# Replacements in a minibinder against a redoxin domain-containing protein

The target was a redoxin domain-containing protein from Thermoleophilia bacterium.

Target sequence: MALTVGDKAPDFTLKSNAQEEVTLSQELTKGPVVLAFFPLAFSGVCTKQFTDMGRDVDAWSENGARVFGVSVDHAYSLDAFAKSVGAEGITFLSDFQPRGEVAKKYGVFLDGPGITTRAMFVIDQGGKITHAEAMDAPPDMPDVEAARAAACAL

Starting binder: GVRDLFGEEEFYNLYRQVSTDLHGVAEALGMSVEEVADEIRDDIRYYFDDFDLSDDELDELIELVIDNPYYYDW

Structure prediction before any mutation:
Amino acid sequence: MALTVGDKAPDFTLKSNAQEEVTLSQELTKGPVVLAFFPLAFSGVCTKQFTDMGRDVDAWSENGARVFGVSVDHAYSLDAFAKSVGAEGITFLSDFQPRGEVAKKYGVFLDGPGITTRAMFVIDQGGKITHAEAMDAPPDMPDVEAARAAACAL
Amino acid sequence: GVRDLFGEEEFYNLYRQVSTDLHGVAEALGMSVEEVADEIRDDIRYYFDDFDLSDDELDELIELVIDNPYYYDW
């Protein structure tokens, strides 16, 4: 069951598309965090989502918020994906090994197909989820503008 | 062969993920799919770790991925 507003965001350490480890609790010392879970790099809806979000990445950072895309793809694929959609200002995190472990903690892993659903979480520096939207199916697009507004209100 | 493993849902899901990644990376970077497969061979083996693929089976799998691309429209 997906996490909701008011829940404590589970901590994690994941490898980024730049082959660096990213730990949520350490990032939260620097500013709020936006997590955008998505099913698979290079799929059609994922491509559209991150092309659009990458275009607006500076708008997210006005309050120091950092945007992470999270999927079960390995880091090499995520780096190529970021370049292909012009989303190089977004850091992508590989929930590859163990597969979907972070997505499971956030309640957004789809066990049948073995991928994450599309979801947006905004997390304040205290580690509390202040915005949460998880879609029922991979084609469904979240309200990205609502997530951005929530991040900017922090 | 590895074709017999396609009846297993987990194997088929991983195959589709690898196929999407391999072809997506190749297009994004202007590389041949063969060059990408060589670059990420160990990662491909790791995707299928639970299936304990031999080197020959991994080679067969990679050949199938190259010859039979899969694409998610979502």
């Amino acid at each position: 069951m997906a996490l909701t507003v008011g829940d404590k965001a589970p901590d994690f350490t994941l490898k980024s598309n730049a082959q660096e480890e990213v730990t949520l609790s350490q990032e939260l010392t620097k500013g709020p965090v936006v997590l955008a879970f998505f099913p698979l790099a290079f799929s059609g809806v994922c491509t559209k989502q991150f092309t659009d979000m990458g275009r607006d990445v500076d708008a997210w950072s006005e309050n120091g918020a950092r945007v992470f895309g999270v999927s079960v793809d390995h880091a090499y694929s995520l780096d190529a994906f970021a370049k292909s959609v012009g989303a190089e200002g977004i850091t992508f995190l590989s929930d590859f090994q163990p597969r979907g472990e972070v997505a499971k903690k956030y309640g957004v892993f789809l066990d049948g197909p073995g991928i994450t659903t599309r979801a947006m979480f905004v997390i304040d520096q205290g580690g509390k989820i202040t915005h949460a939207e998880a879609m029922d199916a991979p084609p469904d697009m979240p309200d990205v503008e609502a997530a951005r507004a929530a991040a900017c209100a922090l | 062969g590895v074709r017999d493993l396609f009846g297993e849902e987990e194997f088929y899901n991983l195959y589709r993920q690898v196929s999407t990644d391999l072809h997506g990376v190749a297009e994004a970077l202007g590389m041949s799919v063969e060059e990408v497969a060589d670059e990420i061979r160990d990662d491909i083996r790791y995707y299928f770790d639970d299936f304990d693929l031999s080197d020959d089976e991994l080679d067969e799998l990679i050949e199938l991925v190259i010859d039979n691309p899969y694409y998610y429209d979502w």

All structures and binding effects here were computed, so they are plausible estimates rather than measurements.

## Trial 1: A28P/Y71E

Binder Ala28, in helix 2, rested on target Ala80, while loop residue Tyr71 grazed target Phe42 and Gly44. The predicted effect was strongly negative, and the starting binder remained the working design. The variant could not be placed reliably, perhaps because proline disrupted the helix.

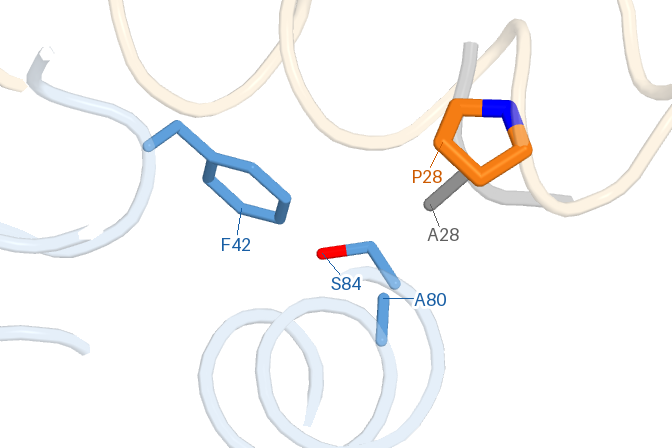
A28P overlaid on the earlier pose by target Phe42, Ala80 and Ser84, with the old side chain gray, the new orange and target residues blue. Only one of the repeated predictions is pictured each time, with dashes for its possible hydrogen bonds; the text counts only contacts that most of the models share.

## Trial 2: F6L/V25I/D43P

Binder Phe6, in helix 1, had no steady target contact. Val25 in helix 2 touched target Phe42, Tyr76, Ser77 and Ala80, and Asp43 in helix 3 touched target His74. Computed binding went up sharply, making this the working design. Ile25 and Pro43 kept those partners, and Leu6 remained uninvolved. Isoleucine may have filled the largely hydrophobic patch better, though no replacement was tested alone.

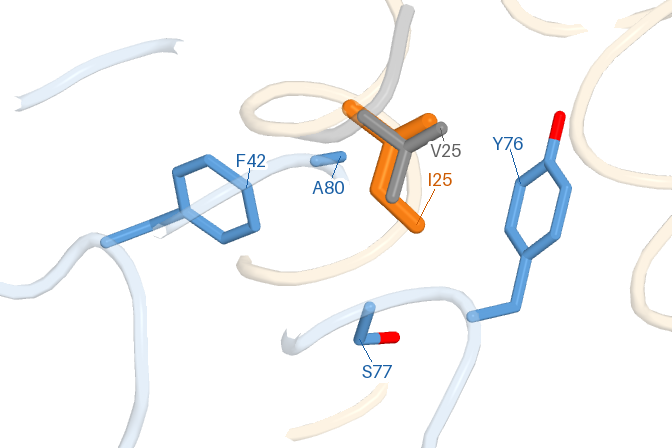
V25I with target Phe42, Tyr76, Ser77 and Ala80.

## Trial 3: D21Q/Y72Q

Binder Asp21, in helix 2, hydrogen-bonded to target Ser77 but sat near the like-charged target Asp73. Loop residue Tyr72 touched target Leu40. Predicted binding was improved, and both replacements were carried forward. Gln21 touched Leu40 and hydrogen-bonded to Asp73, plausibly turning repulsion into attraction. Gln72 met target Leu40 and Ser43 and formed a backbone hydrogen bond with Gly44.

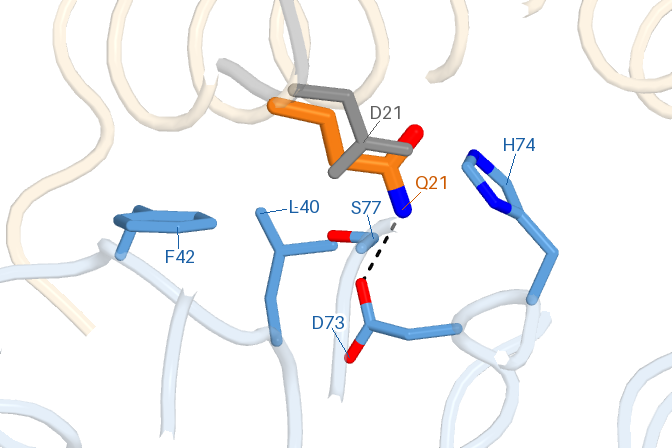
D21Q with target Leu40, Asp73 and Ser77.

## Trial 4: Q17S/A28I/Y47W

Binder Gln17, in helix 2, touched target Leu40 and hydrogen-bonded to the backbone of Pro113. Binder Ala28 met target Phe42 and Ala80, and Tyr47 in helix 3 met target Phe96. The combination was predicted to be highly deleterious and was dropped. No dependable complex emerged; serine may have been too short, or the other newcomers too bulky.

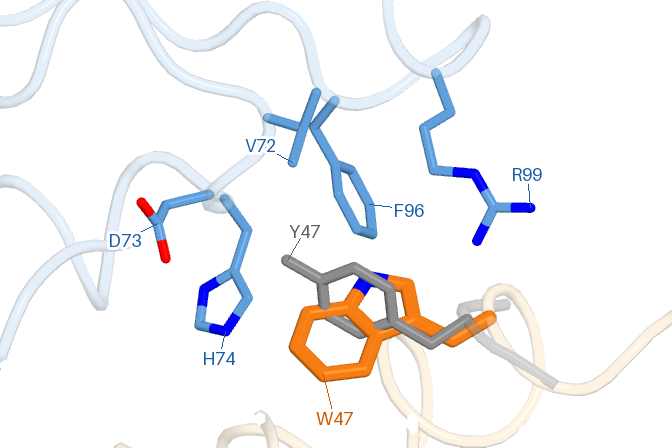
Y47W overlaid on the earlier pose by target His74, Phe96 and Arg99.

## Trial 5: G24H/Y47E

Binder Gly24, in helix 2, brushed target Phe42, while Tyr47 lay against target Phe96. Computed binding fell steeply, so the working design stood. The binding mode was uncertain, but histidine may have crowded Phe42, and glutamate would be a poor partner for an aromatic ring.

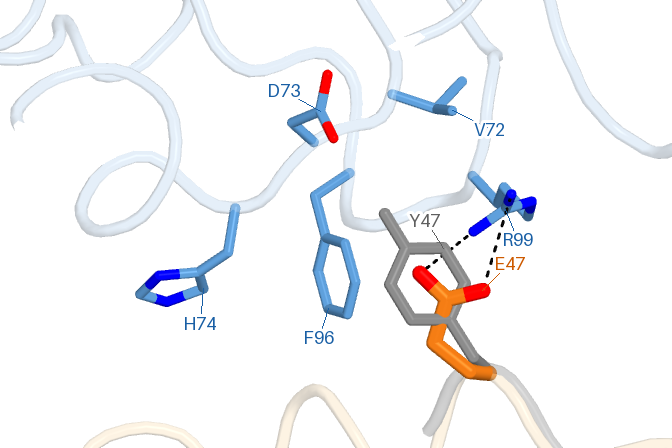
Y47E with target His74, Phe96 and Arg99.

## Trial 6: T20W/D73N

Binder Thr20, in helix 2, touched target Leu40 and Phe42, and the binder's loop residue Asp73 shared a backbone hydrogen bond with target Val45. The pair was computed to be very unfavorable and was discarded. Trp20 traded Phe42 for Ser43, Asn73 had no lasting contact, and binder Gln21 and Gln72 left Leu40. The large ring may have displaced its neighbors.

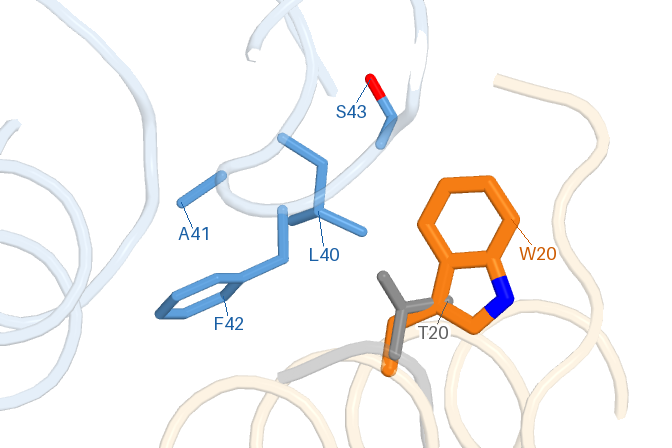
T20W with target Leu40, Phe42 and Ser43.

## Trial 7: I25Y/Y47W/D73N

Binder Ile25 occupied the patch around target Phe42 and Tyr76, Tyr47 touched target Phe96, and binder Asp73 bonded to target Val45 through the backbone. Predicted binding was greatly reduced, and nothing was kept. The model found no convincing arrangement. Tyr25 may have overfilled the patch, although both other replacements had already appeared in unfavorable variants.

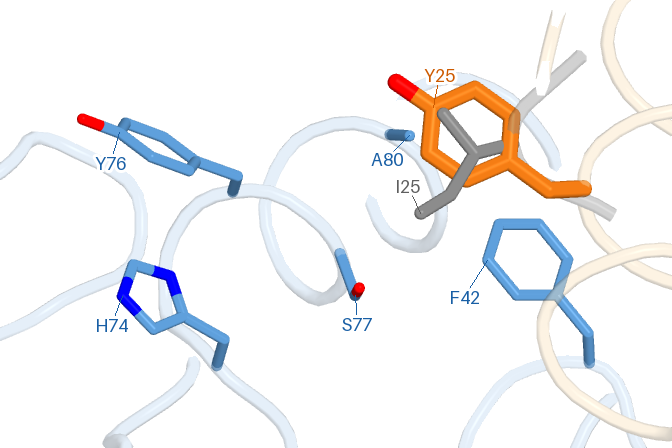
I25Y with target Phe42, Tyr76, Ser77 and Ala80.

## Trial 8: T20Y/Y46G

Binder Thr20 sat against target Leu40 and Phe42, and Tyr46 in helix 3 against target Phe96 and Gln97. The predicted effect was strongly negative, leaving the working design in place. Tyr20 added target Ser43, but binder Gln21 and Gln72 again lost Leu40, suggesting crowding. Gly46 only skimmed its partners and may have loosened the helix.

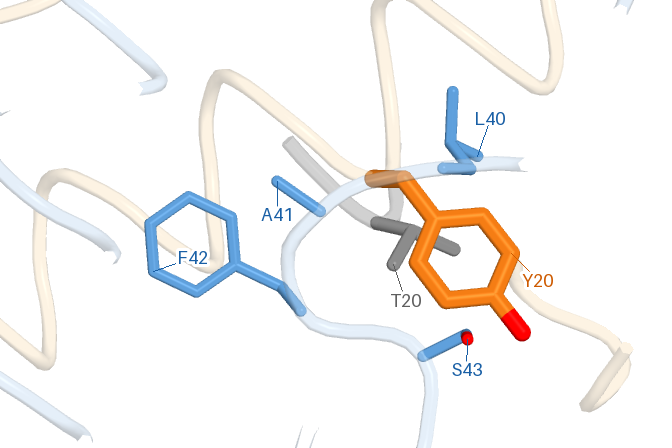
T20Y with target Leu40, Phe42 and Ser43.

## Trial 9: Q21Y/L29A

Binder Gln21 engaged target Leu40 and Asp73, while Leu29 in helix 2 covered target Tyr76 and Ala80. This variant was predicted to be highly deleterious and was set aside. Its placement was unreliable; tyrosine may have spoiled the hydrogen bond to Asp73, and alanine would cover less hydrophobic surface.

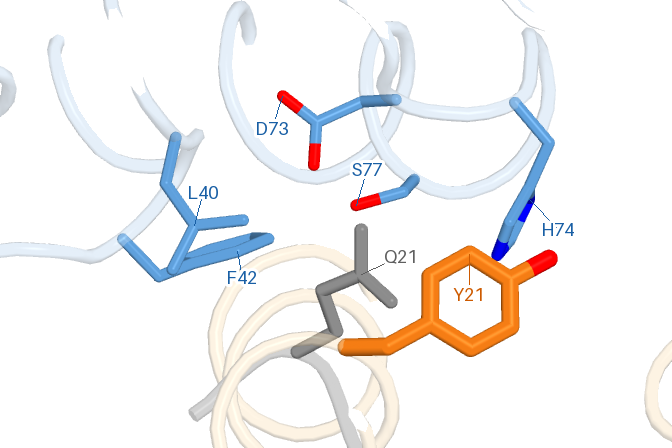
Q21Y overlaid on the earlier pose by target Leu40, Asp73 and Ser77.

## Trial 10: Q21D/Y46A/Q72Y

Binder Gln21 hydrogen-bonded to target Asp73, Tyr46 touched target Phe96 and Gln97, and Gln72 met target Leu40, Ser43 and Gly44. Computed binding went down sharply, so the working design stayed. Asp21 again faced a like charge, Ala46 reached only Phe96, and Tyr72 only Leu40. Undoing trial 3 and shortening residue 46 could both have contributed.

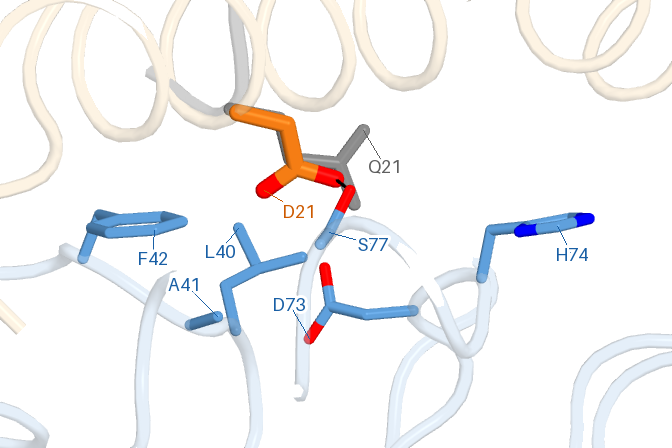
Q21D with target Leu40, Asp73 and Ser77.

## Trial 11: N13M/Q17H/D73K

In the binder, Asn13 of helix 2 grazed target Pro113, Gln17 touched target Leu40 and bonded to Pro113's backbone, and Asp73 bonded to target Val45. The set was computed to be very unfavorable and was not retained. Met13 found no steady partner, His17 kept only Leu40, and Lys73 touched target Gly44 instead. The lost hydrogen bonds were a plausible cause.

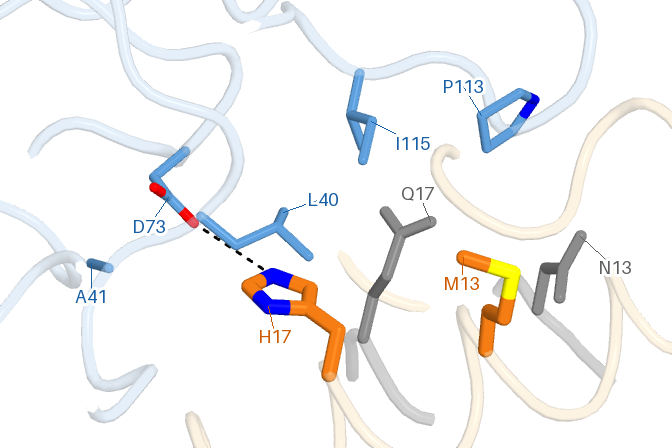
Q17H and N13M with target Leu40, Pro113 and Ile115.

## Trial 12: I25S/Y46W

Binder Ile25 spanned target Phe42, Tyr76, Ser77 and Ala80, while Tyr46 met target Phe96 and Gln97. Predicted binding was much reduced, and the pair was dropped. Ser25 kept only Phe42, probably being too small and polar for the patch. Trp46, despite its size, held no steady contact.

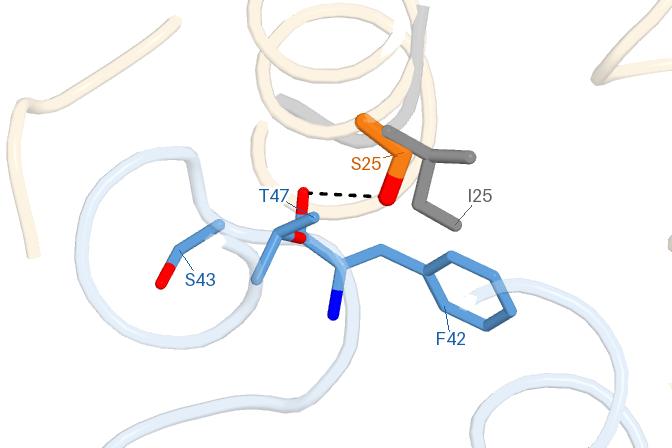
I25S with target Phe42, Ser43 and Thr47, the old binder overlaid on the new pose.

## Trial 13: I25A/L29I

Binder Ile25 and Leu29 shared target Tyr76 and Ala80, with Ile25 also reaching Phe42 and Ser77. The predicted effect was strongly negative, and neither was adopted. Ile29 preserved its partners, whereas Ala25 retained only Phe42, pointing to an underfilled patch as the likelier cause.

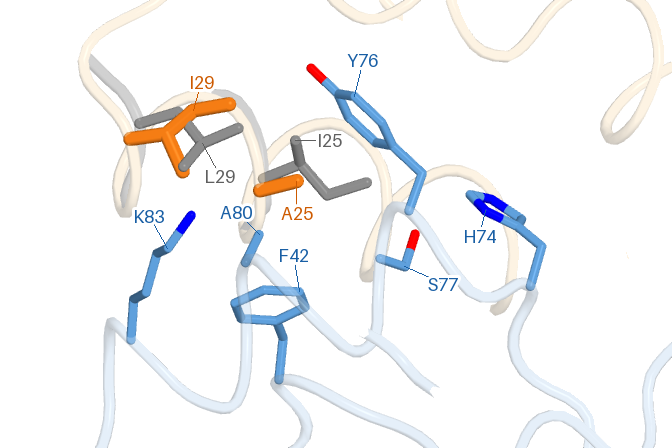
I25A and L29I with target Phe42, Tyr76, Ser77 and Ala80.

## Trial 14: G24F/W74F

Binder Gly24 lay lightly against target Phe42. The binder's terminal Trp74 nestled among target Pro39, Leu40, Pro113, Ile115, Pro138 and Pro139, its backbone hydrogen-bonding along target Ser43 to Cys46. Computed binding dropped steeply, and the working design was retained. No trustworthy pose was found. Phe24 may have collided with the target, or Phe74 underfilled the tryptophan's pocket.

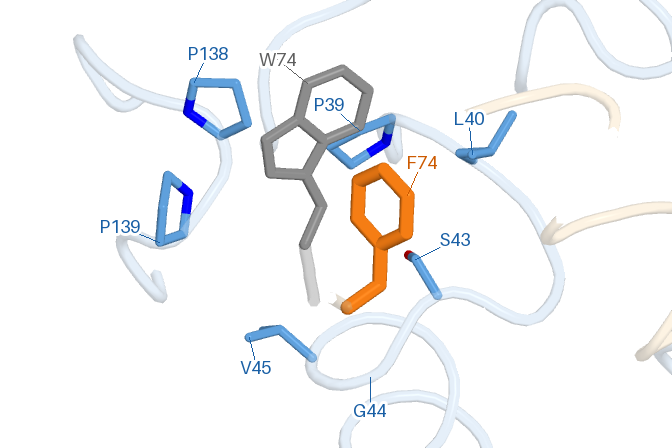
W74F overlaid on the earlier pose by target Pro39, Leu40, Pro138 and Pro139.

## Trial 15: Y46I/D49A

Binder Tyr46 touched target Phe96 and Gln97, while Asp49, also in helix 3, had no regular partner. The pair was predicted to be beneficial and entered the working design. Ile46 kept the same partners and Ala49 gained none, so the contacts did not explain the gain. A snugger fit at 46 or a steadier helix from alanine was possible.

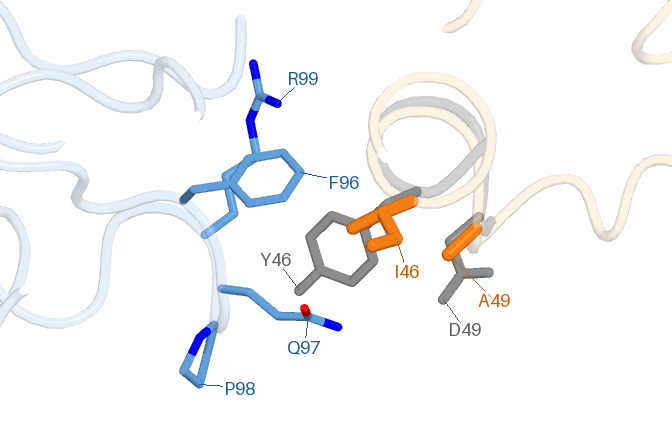
Y46I and D49A with target Phe96, Gln97 and Arg99.

## Trial 16: I25L/L29E/Q72N

Binder Ile25 and Leu29 covered the patch around target Tyr76 and Ala80, and Gln72 met target Leu40, Ser43 and Gly44. Predicted binding was greatly reduced, and the variant was discarded. Its position on the target was unresolved. Glu29 would put charge on a nonpolar surface, though leucine's shape or asparagine's shorter reach might also have mattered.

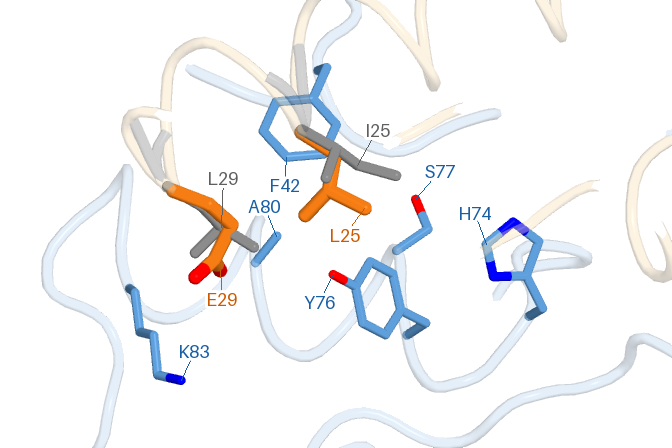
I25L and L29E overlaid on the earlier pose by target Phe42, Tyr76 and Ala80.

## Trial 17: A28V/Q72F

Binder Ala28 touched target Phe42 and Ala80, while Gln72 lay along target Leu40, Ser43 and Gly44. The pair was computed to be very unfavorable and was not kept. Val28 exchanged Ala80 for Ser84. Phe72 held its partners, but binder Trp74 lost target Leu40, Pro113 and the bond to Gly44, while gaining one to Arg118. Added bulk may have shifted this anchor.

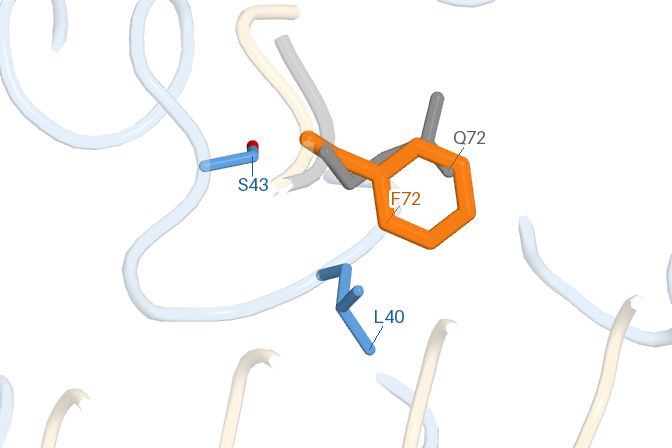
Q72F with target Leu40 and Ser43.

## The final design and what the target wants

The best design came from trial 15 and carried F6L/D21Q/V25I/D43P/Y46I/D49A/Y72Q. Its interface was modelled confidently, and its predicted binding was greatly improved over the start.

Final binder: GVRDLLGEEEFYNLYRQVSTQLHGIAEALGMSVEEVADEIRDPIRIYFADFDLSDDELDELIELVIDNPYYQDW

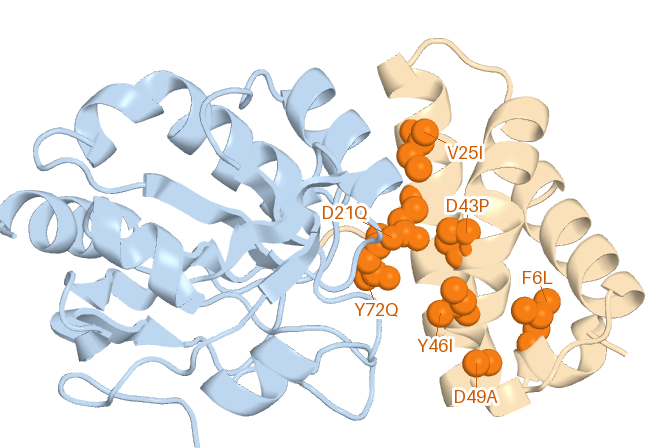
The whole final complex, target pale blue and binder pale orange, with side chains differing from the start as orange spheres.

Because replacements always came in groups, the preferences at single positions were inferences. On binder helix 2, the predictions favored hydrophobic Ile25 and Leu29 over target Tyr76 and Ala80, with compact Thr20, Gly24 and Ala28 near target Phe42. They also favored neutral hydrogen-bonding side chains: Gln17 toward target Arg99 and Pro113, and Gln21 toward target Asp73.

On helix 3, they favored a medium-sized hydrophobic residue at 46 and tyrosine at 47 against target Phe96, with Ile40 and Pro43 beside target His74. In the binder's tail, they favored Gln72, Asp73 and a Trp74 seated in the proline-rich pocket, with the backbone bonded along target Ser43 to Cys46.

The predictions argued against bulk at binder positions 20, 24 and 28, small or aromatic residues at 25, charge at 29 or 47, aromatic rings at 72, and an acidic side chain facing target Asp73.